Designing a nanobody against a TfoX domain protein

The target is a TfoX N-terminal domain-containing protein from the Terrabacteria group. Its site spans strands and loops bearing methionines, aromatic rings and charged side chains.

Target: MPVKPELREQVEAAIMSRGEVTPRNMMGTTAYMVRGRMFAFWVADGLVAKLSDRARQEFLDRKLGALFQGPQGRGFGEWTRLHLEKQDDLPAVLEGAKHAYEYVRGSAEGAPRSKAKRKGRRK

Starting nanobody: QVQLQESGGGLVQAGGSLRLSCAASGGTISTYSMAWFRQAPGKAREFAAGIRWSGGRTDYEDSVKGRFTISRDNAKNTMYLQMNSLKPEDTAVYYCAAGRFDDPQLLWLGQFYDYWGKGTQVTVSS

Co-folded model of the target and the binder:
């Protein structure tokens, strides 16, 4: 079922309200970038978001998303499809988009290193 | 506006080799991730091989891994696909594609490629 425009608009508005987000319109989809890296894109029936292993597992366990299966049976590890058919799906999709933004933004250049390992941990 | 033109297709016996070329104009390929997709009659277009713009890392569909090699020559603004040990199931129209993204898993997704060639036919006879 294709994503309804009004639901897509609400998700996009939330995504675009964050800092440093750049949309890229392509043939057949819109993708969202932060610090030069893609963190989410539309497919026909939902938003595919790049989630950390922990977040992805939580979404799968709660039945809020599915593993994104690429063409030719290829598994796409960190990419998780968040189904968006009805209003009730919206909170989970917004949560997933937020996690993806934070995950990718934090992994991109400029994330501060942890100082705990250098200050005190003897091994 | 990048324009892509494939060449090097043709008829070859099983076990033979071909080298496909994808010449680009109107843009510099070193700033694009690029790929070869192939489409057999009656089937969906499928990823065969890709190369990331950053670092030049490559990925291959499992059935061609070890037989096909993707490469690029930035000085000639051309991407290549060396196809060895060809099999009848490699018969397809081969398309080159270019897109502005840098994610190794997304190389497989045709929707991220902004520019496409018109394709070159490869036919492998038994």
């Amino acid at each position: 079922m294709p994503v309804k425009p009004e639901l897509r608009e609400q998700v996009e508005a939330a995504i675009m309200s964050r800092g440093e987000v750049t949309p890229r319109n392509m043939m057949g989809t819109t993708a969202y970038m932060v610090r030069g890296r893609m963190f989410a894109f539309w497919v026909a029936d939902g938003l595919v978001a790049k989630l950390s292993d922990r977040a992805r597992q939580e979404f799968l366990d709660r039945k809020l998303g599915a593993l994104f299966q690429g063409p030719q049976g290829r598994g796409f590890g960190e990419w998780t499809r968040l189904h968006l058919e009805k209003q009730d799906d919206l909170p989970a999709v917004l949560e997933g988009a937020k996690h993806a933004y934070e995950y990718v933004r934090g992994s991109a250049e400029g994330a501060p290193r942890s100082k705990a390992k250098r200050k005190g941990r003897r091994k | 506006q990048v324009q892509l033109q494939e060449s090097g297709g043709g008829l070859v016996q099983a076990g033979g080799s071909l080298r496909l070329s994808c010449a680009a104009s109107g843009g510099t390929i070193s700033t694009y991730s690029m790929a070869w997709f192939r489409q057999a009659p009656g089937k969906a277009r499928e990823f065969a091989a890709g190369i990331r713009w950053s670092g030049g890392r490559t990925d291959y569909e499992d059935s061609v891994k070890g037989r096909f090699t993707i490469s690029r020559d930035n000085a000639k603004n051309t991407m290549y696909l060396q196809m060895n040990s060809l099999k009848p199931e490699d018969t397809a129209v081969y398309y080159c594609a270019a897109g502005r993204f840098d994610d190794p898993q997304l190389l497989w997704l045709g929707q991220f490629y902004d520019y496409w060639g018109k394709g070159t036919q490869v036919t492998v006879s038994s």

All structures and binding changes here are computed, not measured. Numbering runs sequentially along each chain rather than by an antibody scheme, and mutations always belong to the binder.

1. Problem: Binder D59 in CDR2 and D114 in CDR3 form salt bridges with target R74 and R24, respectively. Which way does S54E+D59E+D102I+D114E shift affinity? Solution: Upward, by prediction, and this becomes the baseline. E59 keeps its bridge, E114 loses its own, and positions 54 and 102 still make no steady contact. The contacts do not explain the gain.

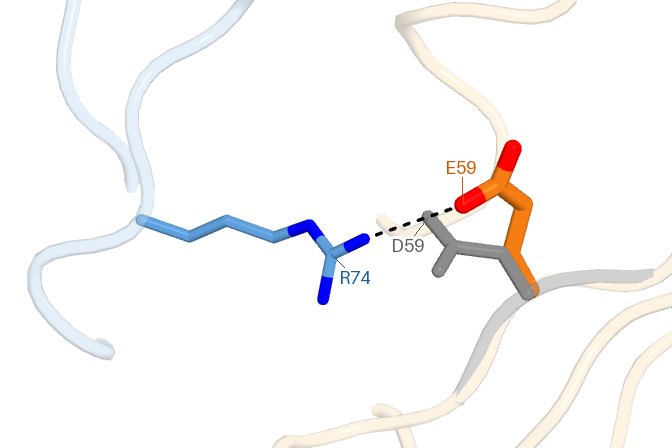
D59E beside target R74, old binder overlaid on the new pose, with the old side chain gray, the new orange and the target blue. Each close-up shows one of several predicted models, with close polar atoms joined by dashes; a bond that most other predictions lack is treated as absent in the text.

2. Problem: Binder F101 rests on target M33, and W108 on target R74 and F76. What happens to binding with R100K+F101R+W108Q? Solution: Predicted binding stays about level, so the baseline stands. K100 makes a backbone hydrogen bond to target R24, R101 meets target G36, and Q108 only grazes R74. Gains and losses may cancel.

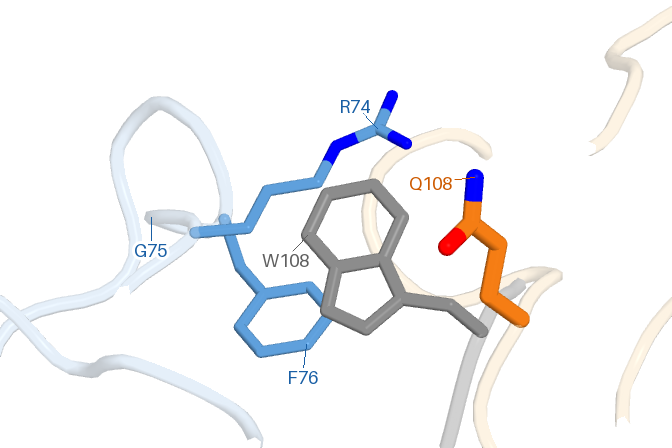
W108Q beside target R74, G75 and F76.

3. Problem: Binder E59 and W108 both contact target R74, while G110 brushes target M27. Would E59D+W108Q+G110A raise or lower binding? Solution: It is expected to raise it, and all three mutations carry forward. Q108 hydrogen-bonds to R74, while D59 and A110 have no steady partner. A polar amide may suit that arginine, though its contribution is not isolated.

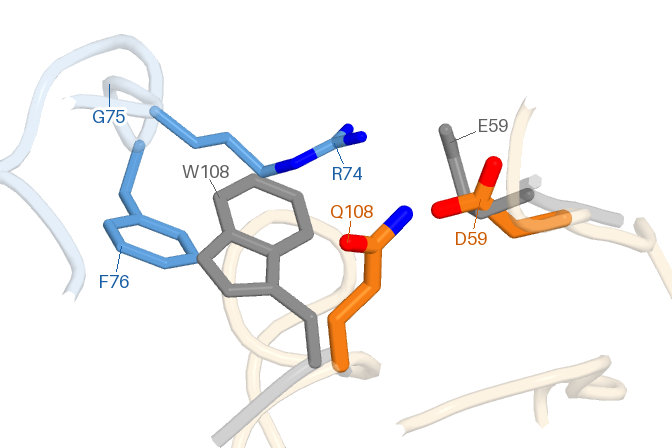
W108Q+E59D near target R74 and F76.

4. Problem: Binder F101 lies against target R24, M33 and G36, while R52 has no steady contact. Does R52D+F101R weaken the interaction? Solution: No, the modelled interaction tightens, giving a new baseline. D52 stays off the target, and R101 touches G36 near the like-charged target R37. These contacts offer no clear explanation.

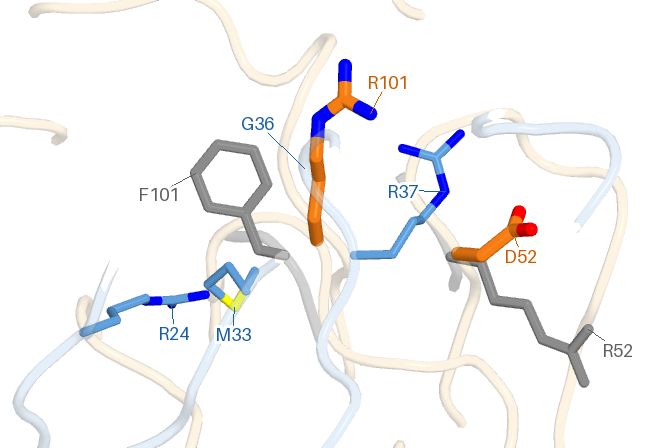
F101R+R52D with target R24, M33, G36 and R37.

5. Problem: Binder F112 nestles against target M26, M38 and F41, and Q108 against target R74 and F76. Is E54S+Q108W+F112L an improvement? Solution: No, a large predicted regression, with no reliable binding pose. The starting design accommodates S54 and W108, so suspicion falls on losing the F112 ring.

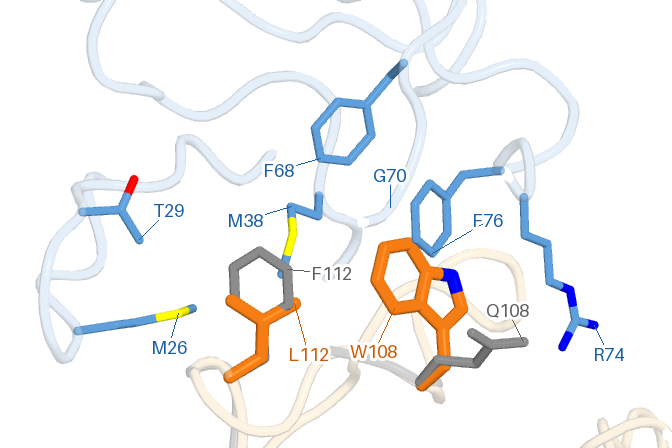
Q108W+F112L overlaid on the baseline pose, near target M26, M38, R74 and F76.

6. Problem: Binder D103 pairs with target K50, Q105 hydrogen-bonds to the target E78 backbone, and both join L106 around target W79. Which way does D103T+Q105P+L106G+F112L move affinity? Solution: Predicted affinity drops steeply, and the binder cannot be placed with confidence. Removing charge, hydrogen bonding and hydrophobic bulk together probably leaves too little to hold it.

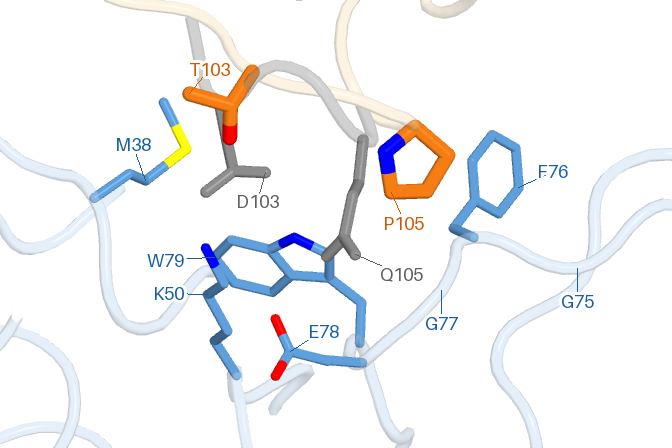
Q105P+D103T overlaid on the baseline pose, near target K50, E78 and W79.

7. Problem: Binder Q108 leans on target R74 and F76, and F112 on target M26, M38 and F41. How does binding respond to Q108I+F112M? Solution: Computed binding deteriorates sharply. M112 keeps the same partners and I108 adds target P71 and Q72, but binder Q105 loses some packing. A flexible methionine may replace a flat ring poorly, or I108 may displace the loop.

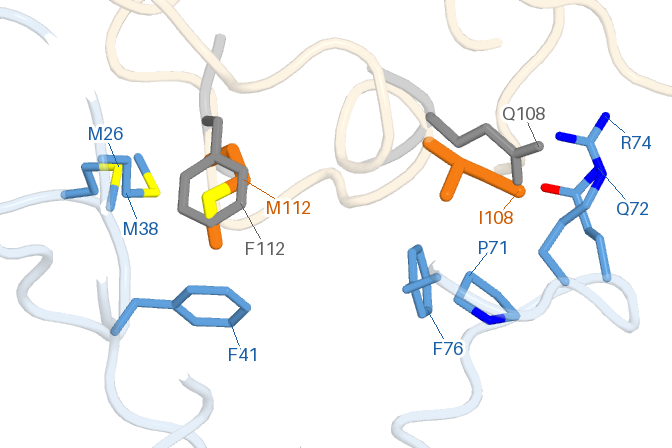
F112M+Q108I with target M26, M38, F41, P71 and R74.

8. Problem: Binder L106 contacts target F41, F76 and W79, and L109 contacts target F68 and F76. Should L106M+L109R raise or lower binding? Solution: Lower it greatly, the prediction says. M106 reaches more residues, but R109 loses F76, and the baseline's salt bridge from binder D59 to target R74 disappears. Positive charge plausibly fits this hydrophobic patch badly.

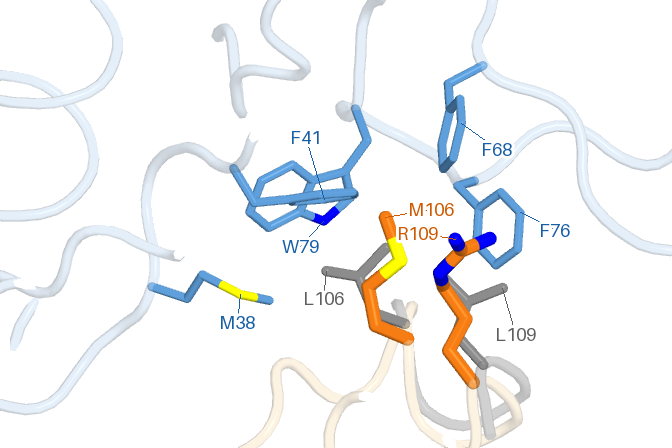
L106M+L109R among target F41, F68, F76 and W79.

9. Problem: Binder E54 and G99 lack steady contacts, while F112 spans target M26, M38 and F41. Does E54S+G99T+F112T weaken the interaction? Solution: Yes, severely, as modelled. T112 retains only M26, and T99 skims target R24. Threonine is probably too small and polar to stand in for the ring.

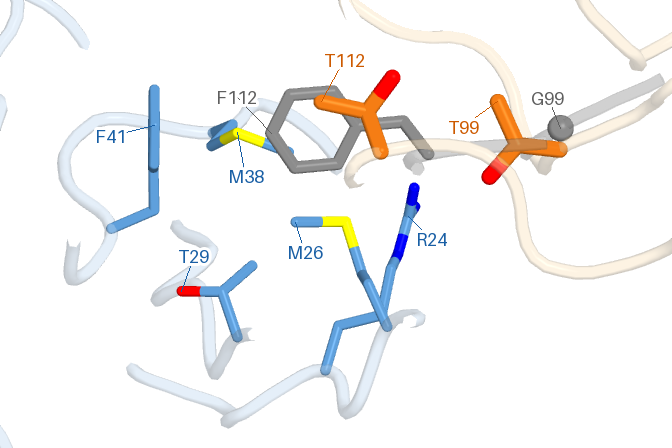
F112T+G99T with target R24, M26, M38 and F41.

10. Problem: Binder D59, R100 and R101 meet target R74, R24 and G36, respectively. Does D59K+R100L+R101P improve binding? Solution: No, it is predicted to be far worse. K59 loses the salt bridge, although binder D62 picks up R74. L100 loses the backbone hydrogen bond to R24, and P101 makes only glancing contacts. Charge reversal and a proline-constrained loop could both contribute.

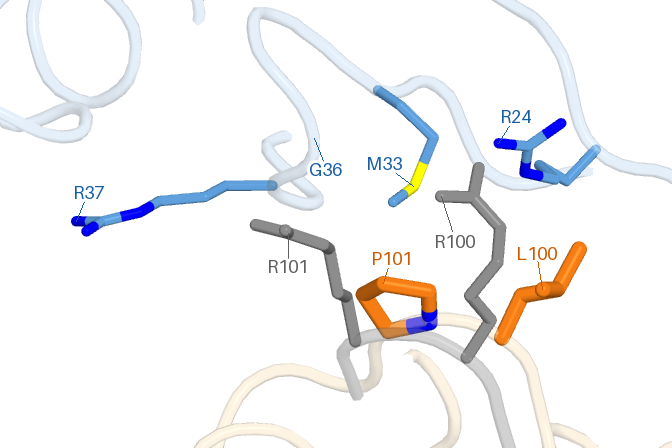
R101P+R100L near target R24, M33 and G36.

11. Problem: Those same binder residues change again, along with F112 beside target M26, M38 and F41. Where does D59G+R100K+R101I+F112V send affinity? Solution: Far downward, by computation. K100 and I101 preserve the main contacts at their positions, but G59 loses target R74 and V112 misses F41. Those losses are the likelier causes.

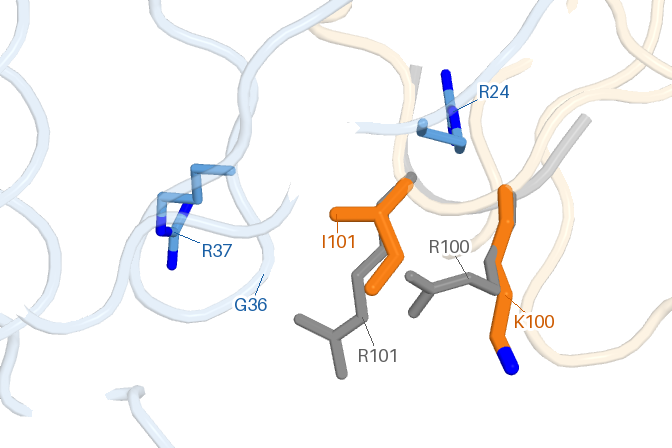
R101I+R100K near target R24, G36 and R37.

12. Problem: Binder R100 and R101 sit near like charges, target R24 and R37. What becomes of binding with D59Y+R100H+R101D+F112L? Solution: It is expected to deteriorate greatly. D101 gains a salt bridge to R24 and L112 keeps the ring's partners, but the pose shifts, Y59 loses target R74, and binder Q105 releases target E78. One new charge pair apparently cannot compensate.

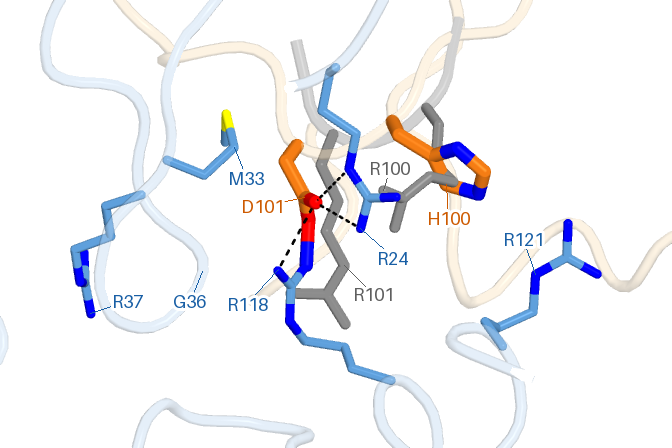
R101D+R100H near target R24, M33 and R37.

13. Problem: Binder R100 and R101 touch target R24 and G36, L109 touches target F68 and F76, and Q111 makes only light contact. Would R100P+R101S+L109P+Q111I raise or lower binding? Solution: Predicted binding falls sharply, and no trustworthy pose emerges. Two prolines may distort CDR3, since each restricts the backbone and removes a hydrogen-bond donor.

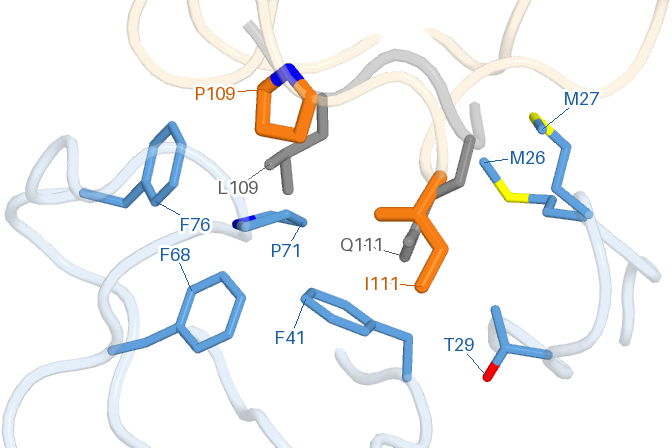
Q111I+L109P with target M26, F41, F68 and F76.

14. Problem: Binder L109 covers target F68 and F76, and F112 covers target M26, M38 and F41. Does L109S+F112P loosen the interaction? Solution: Yes, the modelled interaction is much weaker. The binder shifts, with S109 keeping only F76 and P112 only M38. Lost hydrophobic coverage is a likely reason.

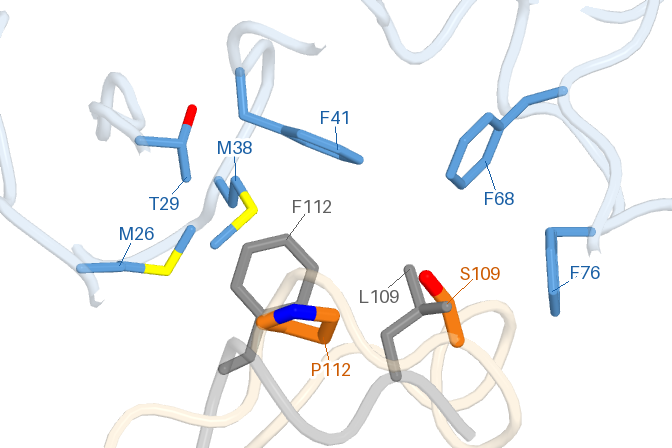
F112P+L109S among target M26, M38, F41, F68 and F76.

15. Problem: Binder W53 lies on target R37, and L109 on target F68 and F76. Is W53L+L109G a better binder? Solution: No, a predicted regression, though milder than the previous variant's. L53 leaves R37 and G109 scarcely reaches F76. New hydrogen bonds elsewhere, to target Q72 and R74, may soften the loss.

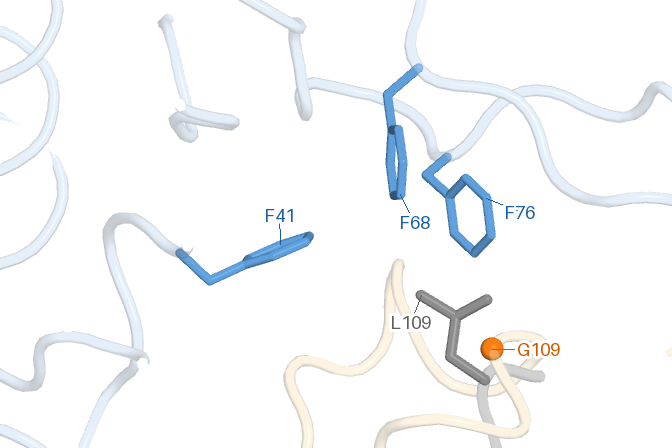
L109G beside target F41, F68 and F76.

16. Problem: Binder L106 sits among target F41, F76 and W79, R100 bonds to target R24, and Q111 grazes the surface. Which way does R100K+L106W+Q111M shift affinity? Solution: Steeply downward in the prediction, with no dependable pose. K100 appears without net harm in variant 2, so crowding by tryptophan is a reasonable guess, though M111 may contribute.

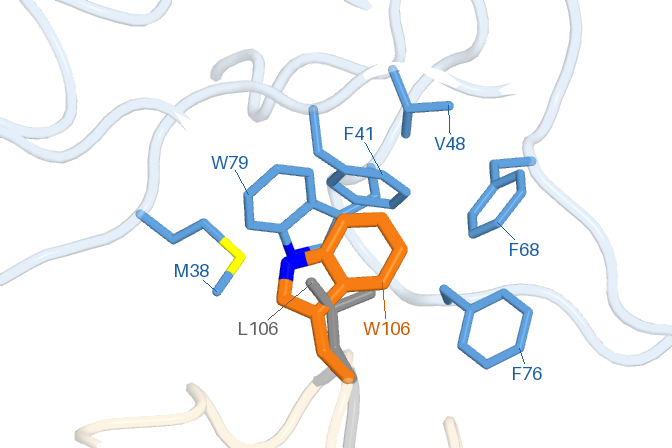
L106W overlaid on the baseline pose, among target F41, F68, F76 and W79.

17. Problem: Binder D59 pairs with target R74, E114 brushes target R24, and G99 has no steady partner. What does D59E+G99R+E114D do to binding? Solution: Computed binding worsens greatly. E59 keeps the bridge and D114 makes no steady contact, while R99 presses on target M26 close to R24. Earlier baselines accommodate E59 and D114, which points toward the bulk and charge of R99.

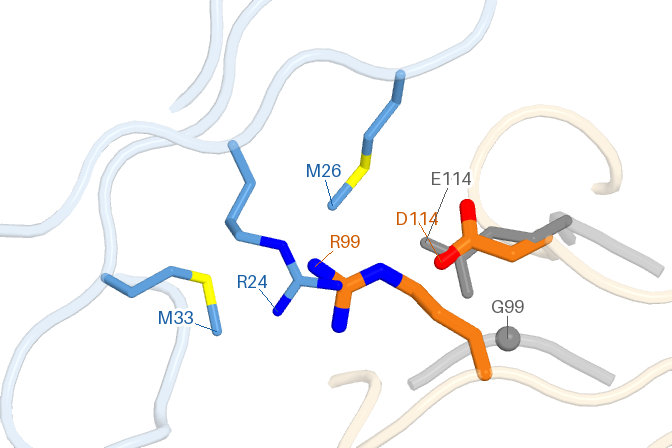
G99R+E114D near target R24, M26 and M33.

The best design is variant 4, which carries R52D+S54E+F101R+D102I+W108Q+G110A+D114E relative to the start. It is predicted to bind far better than the starting nanobody, with moderate confidence in its interface.

Final nanobody: QVQLQESGGGLVQAGGSLRLSCAASGGTISTYSMAWFRQAPGKAREFAAGIDWEGGRTDYEDSVKGRFTISRDNAKNTMYLQMNSLKPEDTAVYYCAAGRRIDPQLLQLAQFYEYWGKGTQVTVSS

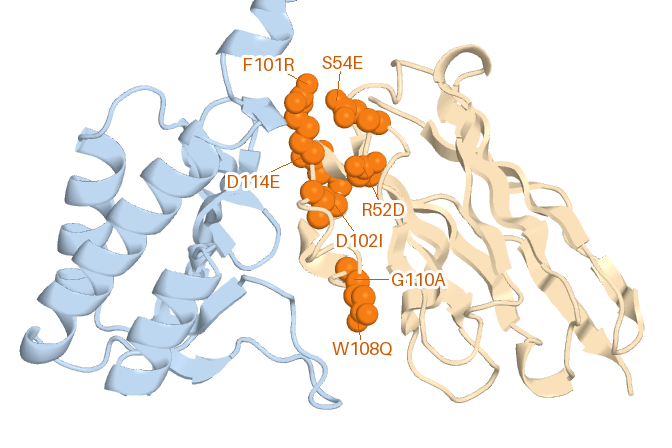
The final complex, with the target pale blue, the binder pale orange and mutated side chains as orange spheres.

The predictions favor a hydrophobic CDR3 center: an aromatic F112 against target M26, M38 and F41, and medium-sized L106 and L109 against the target's aromatic rings. Around it, they favor acidic D59 and D103 facing target R74 and K50, and polar Q105 and Q108 beside target E78 and R74. Binder W53 rests on target R37, and R100 makes a backbone hydrogen bond to target R24.

They disfavor replacing F112 or either leucine, adding prolines to CDR3, and putting larger residues at binder position 99. Because every variant combines mutations, these preferences remain inferences, and an added contact alone does not promise better predicted binding.